# Substitutions in a minibinder against a Streptomyces acyl carrier protein

Target sequence: MDRVQITETVRECVTELIGTTAFSDDDLLADHGLDSLAGVELTLNLEDRFDITFGDDELSFEHFSKVDTIVGLIEAKLGRTVPG

Starting binder sequence: QEEEEEELSAEERARRHARRAERILRRVERKLRRRKGVSPGEIEAEKARVRRRIEEFDRELRAAA

This is the structural model for those sequences.
Amino acid sequence: MDRVQITETVRECVTELIGTTAFSDDDLLADHGLDSLAGVELTLNLEDRFDITFGDDELSFEHFSKVDTIVGLIEAKLGRTVPG
Amino acid sequence: QEEEEEELSAEERARRHARRAERILRRVERKLRRRKGVSPGEIEAEKARVRRRIEEFDRELRAAA
Repeated sequence: MDRVQITETVRECVTELIGTTAFSDDDLLADHGLDSLAGVELTLNLEDRFDITFGDDELSFEHFSKVDTIVGLIEAKLGRTVPG
Repeated sequence: QEEEEEELSAEERARRHARRAERILRRVERKLRRRKGVSPGEIEAEKARVRRRIEEFDRELRAAA
């Protein structure tokens, strides 16, 4: 799964929670109305979509503050199991 | 006056926050109950994990504000 596909999926999950696509990947999601509980819902939705589990040490608000940082975290977790 | 409004608004925010948090935990429980072989103990462990996640995000957002 490449970074473009991961980004599209993450943006879909964010859009479902904040109701708009008017944000860039390096915007602070809190500036677009993502509060703490929406952030938790986002992490649960992402775990579902990617079939992964975020560890407690990975669950900082800093990691989930922007689409780009979320994508990087997911990419690292998926990259640990290289197909082939 | 301002102090009274802040106090009431804070209480309202806390109640709404608690209701939303409860809803999230119920969603987690419902999702796990649909899976085969998930025991009540496993459901409670996952709810506890999600509760800790809520508390951590709340703490971090409050510190950033």

All structures and binding effects were computed rather than measured, and they may be mistaken.

## 1. R35->H and F57->Q

Binder loop residue R35 grazed target D48, while F57 in helix 2 packed against target S36, G39, V40, T43, L59 and F61. Introduced into the template (initially the starting binder), these substitutions severely compromised predicted affinity. No reliable pose emerged, probably because polar glutamine could not replace the ring on this largely nonpolar patch.

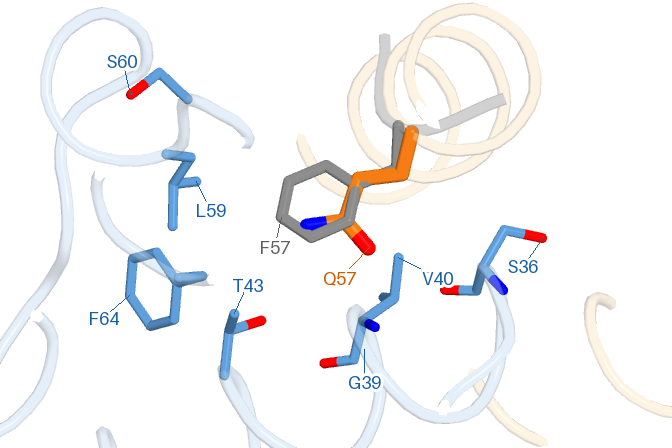
F57->Q near target S36, V40, T43 and L59, with the old side chain gray, the new one orange and target residues blue. Dashes in these pictures mark polar contacts in a single prediction; a bond that most other predictions lack is treated as absent in the text.

## 2. K31->L and R52->E

Binder K31 (helix 1) and R52 (helix 2) formed salt bridges with target D48 and D56, respectively. The mutant's predicted affinity trailed the template's. Neither new residue made a lasting contact, and binder R49 lost its bridge to target E47. Removing positive charge probably suited this acidic surface poorly.

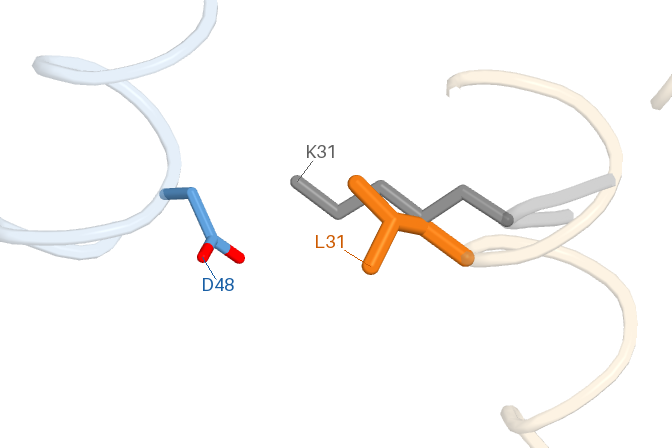
K31->L beside target D48.

## 3. R53->I and D58->T

In helix 2, binder R53 packed against target V40, T43 and L59, hydrogen-bonded to T43 and paired with E47; binder D58 hydrogen-bonded to target S36. After substitution, the modelled interaction persisted essentially unaltered. I53 retained the V40 and L59 packing, while T58 only brushed S36, suggesting that the lost polar bonds were dispensable.

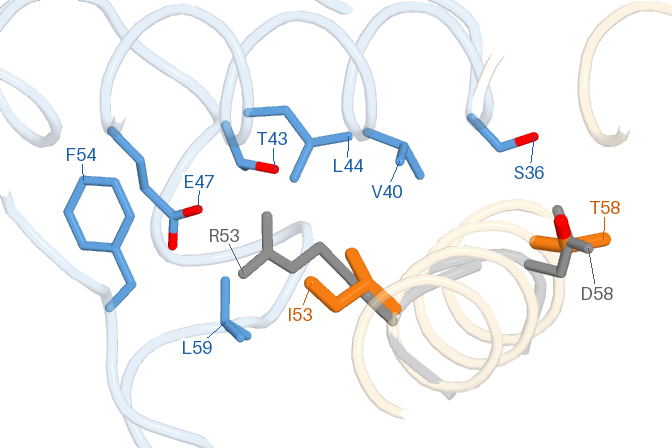
R53->I and D58->T near target S36, V40, E47 and L59.

## 4. A21->Y and R53->M

Binder A21 in helix 1 lightly touched target L37, and R53 spanned target V40, T43, E47 and L59. The prediction was a roughly equivalent binder. Y21 added no appreciable contact. Like isoleucine, M53 kept V40 and L59, so nonpolar packing may have sufficed there.

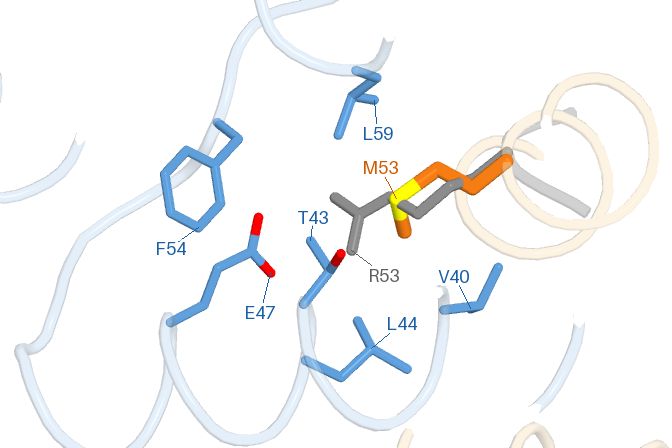
R53->M near target V40, T43, E47 and L59.

## 5. I24->R and I54->V

Binder I24 and I54, on opposite helices, both packed against target L37, also reaching E41 and V40, respectively. The substitutions greatly reduced predicted affinity, leaving no dependable pose. Placing a charge beside L37 while shortening another hydrophobic side chain plausibly disrupted the packing, although neither change was isolated.

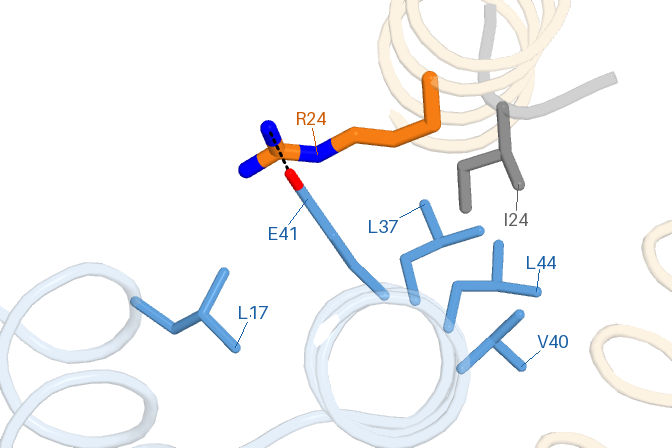
I24->R near target L37, V40, E41 and L44.

## 6. I54->W and L61->S

Binder I54 rested on target L37 and V40, and L61, further along helix 2, on target S36 and F61. The mutant's computed affinity fell far below the template's, and its pose was uncertain. Tryptophan may have crowded one site while serine left the other uncovered.

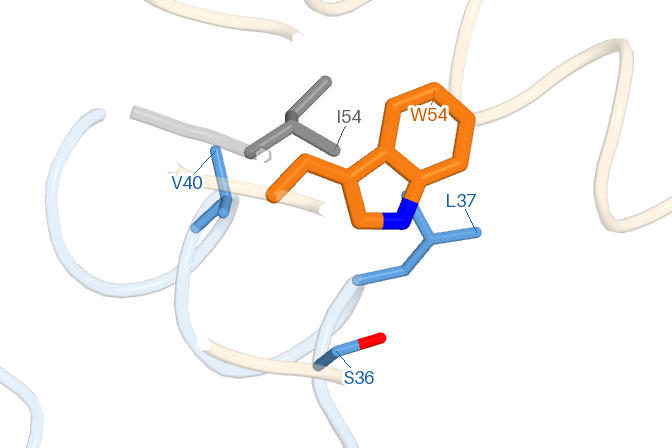
I54->W near target S36, L37 and V40.

## 7. R20->Y and F57->R

Binder R20 in helix 1 paired with target D35 and lay against L37; F57 covered the patch around target V40. With both replaced, the predicted interaction weakened. Y20 kept L37 but traded the salt bridge for a hydrogen bond to target E41. R57 packed only against target S36 and G39, suggesting that a flexible, charged side chain covered the patch poorly.

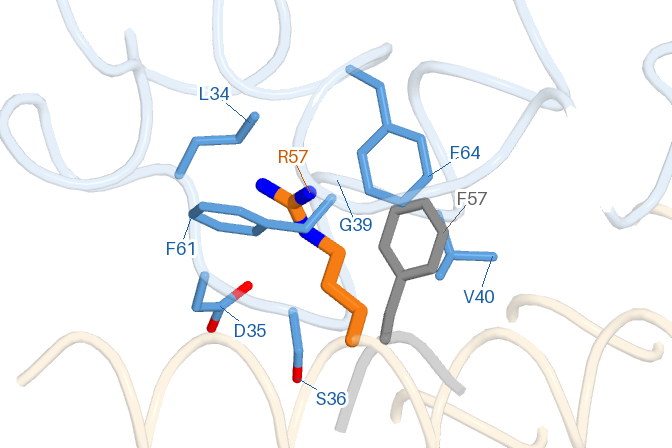
F57->R near target S36, G39, V40 and F61.

## 8. H17->R and I54->W

Binder H17 in helix 1 contacted target L37, as did I54, which also reached V40. The prediction was an impaired binder. Both replacements kept those contacts, and R17 added a hydrogen bond to target S36. However, binder V50, R53 and D58 lost contacts with target L44, T43 and S36, respectively, consistent with tryptophan displacing its neighbours.

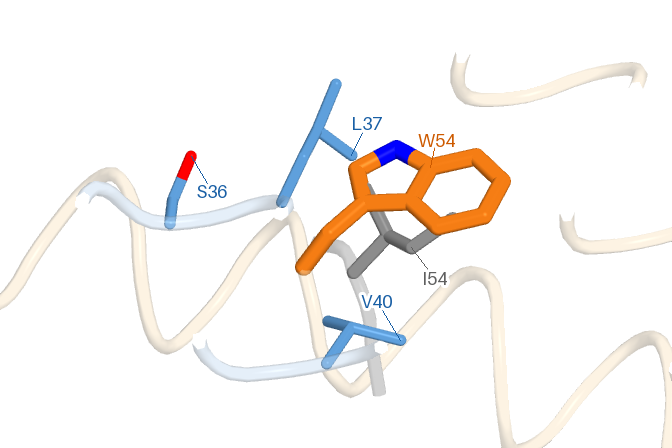
I54->W beside target S36, L37 and V40.

## 9. R20->P and R49->K

Binder R20 and R49 (helix 2) formed salt bridges with target D35 and E47, respectively. The substitutions compromised predicted affinity. Both bridges disappeared: P20 still packed against target L37, and K49 merely grazed target D56. Proline, which lacks a backbone amide hydrogen, may also have distorted helix 1.

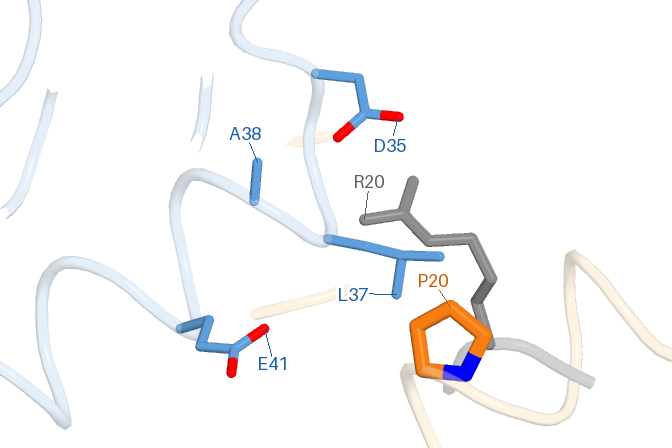
R20->P near target D35, L37, A38 and E41.

## 10. R53->Q and F57->M

Binder R53 and F57, a helical turn apart, shared target V40, T43 and L59. The mutant's computed affinity was below the template's. Q53 only skimmed V40 and L59, and M57 packed against target S36 alone. Hydrophobicity without a broad ring seemed insufficient at 57, although glutamine at 53 may have contributed.

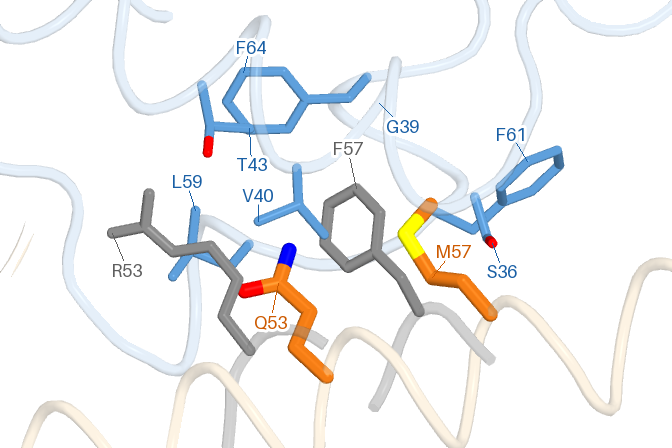
R53->Q and F57->M near target S36, V40, T43 and L59.

## 11. E56->R and L61->Y

Binder E56 in helix 2 scarcely reached target L59, while L61 lay against target S36 and F61. After substitution, the predicted interaction strengthened greatly, and this mutant became the template. R56 hydrogen-bonded to the backbone of target D56 and L59 and packed against L59 and S60. Y61 kept leucine's contacts and added target D35. Arginine's hydrogen-bond donors and tyrosine's larger surface could both have helped, apparently outweighing lost salt bridges from binder R27 and R52.

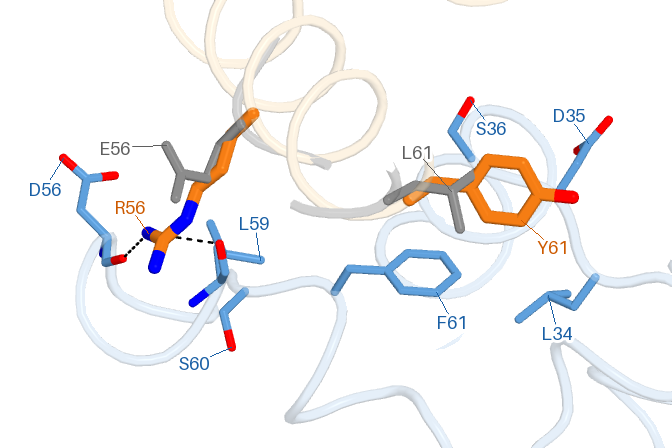
E56->R and L61->Y near target D35, S36, D56, L59, S60 and F61.

## 12. R27->L and F57->V

Binder R27 in helix 1 hydrogen-bonded to target N45, and F57 covered its patch, now including target S60. The prediction was a severely impaired binder. L27 only brushed target E41, V57 retained just S36 and V40, and binder K31 lost its bridge to target D48. Valine was probably too small to fill the ring's place.

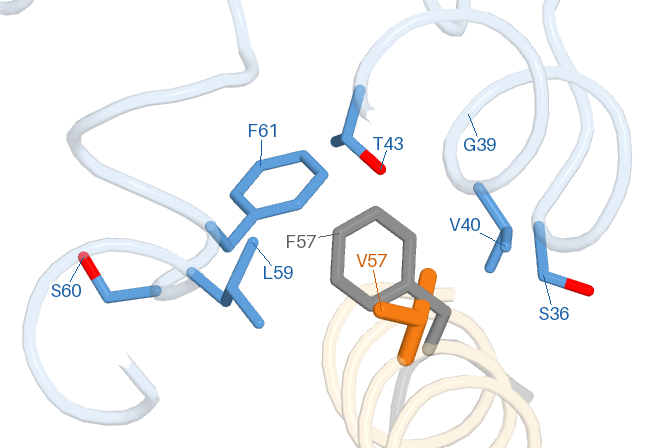
F57->V near target S36, V40, T43, L59 and F61.

## 13. A64->L and A65->Q

Neither binder A64, at the end of helix 2, nor terminal A65 contacted the target consistently. The substitutions improved predicted affinity, and both were carried into the template. L64 packed against target F61, whereas Q65 made no stable contact. Added nonpolar coverage of the target's ring was the likelier explanation, although the two were not tested separately.

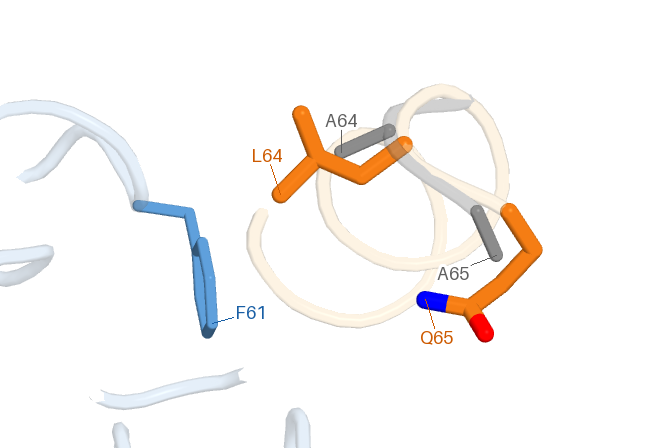
A64->L and A65->Q near target F61.

## 14. H17->A and R27->V

Binder H17 lay against target L37; in this template, R27 paired with target E41 and D48 and hydrogen-bonded to N45. The mutant's predicted affinity trailed the template's. A17 hardly reached L37, and V27 held no contact. Shortening both side chains probably loosened helix 1 from the target, despite a new bridge from binder R20 to target E41.

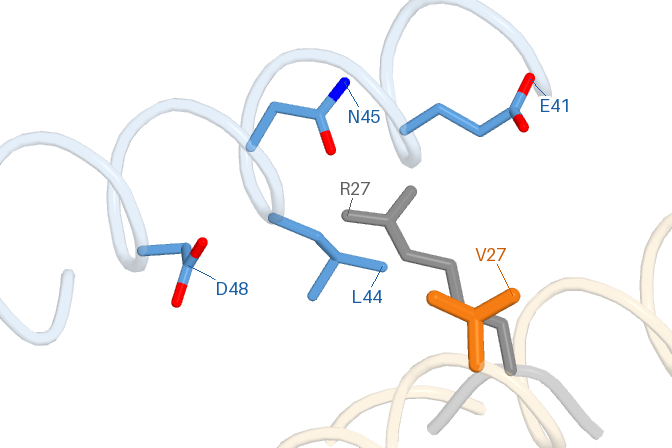
R27->V near target E41, L44, N45 and D48.

## 15. K31->R and L64->S

Binder K31 paired with target D48, and L64 packed against target F61. After substitution, the modelled interaction was essentially unchanged, and the template was retained. R31 preserved the bridge, as expected for another cation. S64 only grazed F61; the contacts did not explain this tolerance, which cast doubt on leucine's importance.

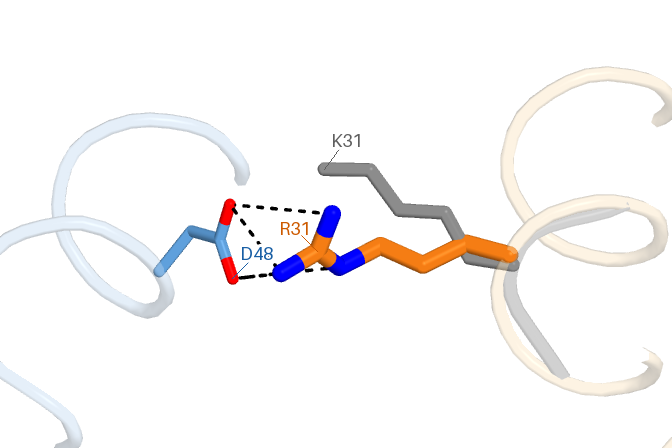
K31->R beside target D48.

## 16. R56->M and F57->P

Binder R56 bonded to the backbone of target D56 and L59, and F57 covered the patch around target V40. The prediction was an impaired binder with a shifted pose. M56 packed against target F61, and P57 had no persistent contact. Methionine's side chain could not donate arginine's hydrogen bonds, and proline removed the ring and probably bent helix 2.

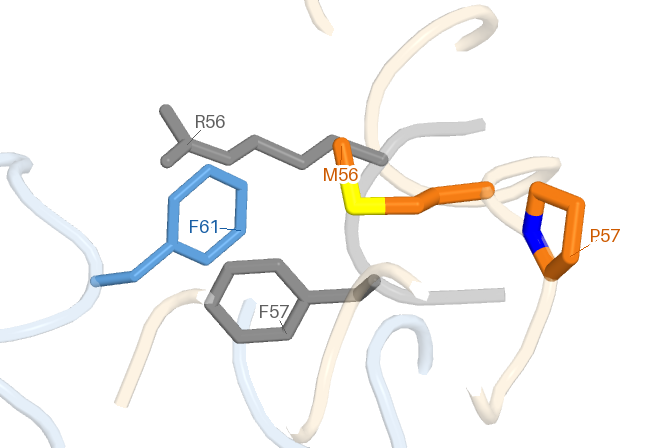
R56->M and F57->P near target F61, with the old binder superposed on the new pose.

## Final design and target preferences

Mutant 13 was the best design, combining E56->R, L61->Y, A64->L and A65->Q. It had a confidently modelled interface and was predicted to bind far better than the starting binder.

Final binder sequence: QEEEEEELSAEERARRHARRAERILRRVERKLRRRKGVSPGEIEAEKARVRRRIERFDREYRALQ

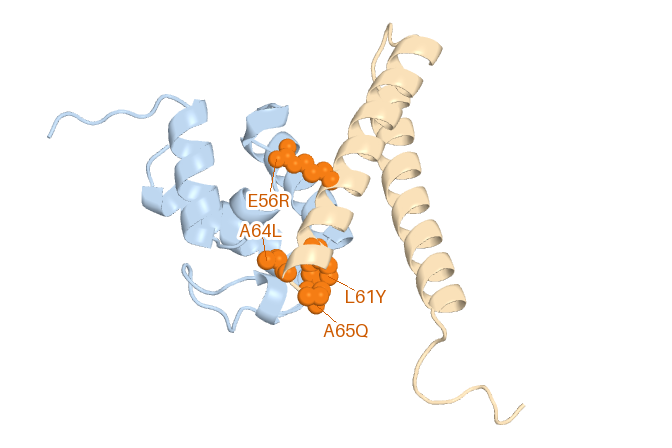
The final complex, with the target pale blue, the binder pale orange and substituted side chains as orange spheres.

The predictions favored a hydrophobic centre: phenylalanine at binder position 57 over target V40, T43 and L59, and isoleucines at 24 and 54 against target L37. At the edges, they favored cations at binder 20, 27 and 31 facing target D35, E41 and D48, and the pairing of R56, against the target's loop backbone, with Y61. Position 53 accepted arginine, isoleucine or methionine, while the benefit of L64 remained uncertain.

The predictions disfavored replacing binder F57, changing the size of I54, placing proline within either helix and stripping the cations from helix 1. Because every mutant carried two substitutions, these individual preferences remained inferences.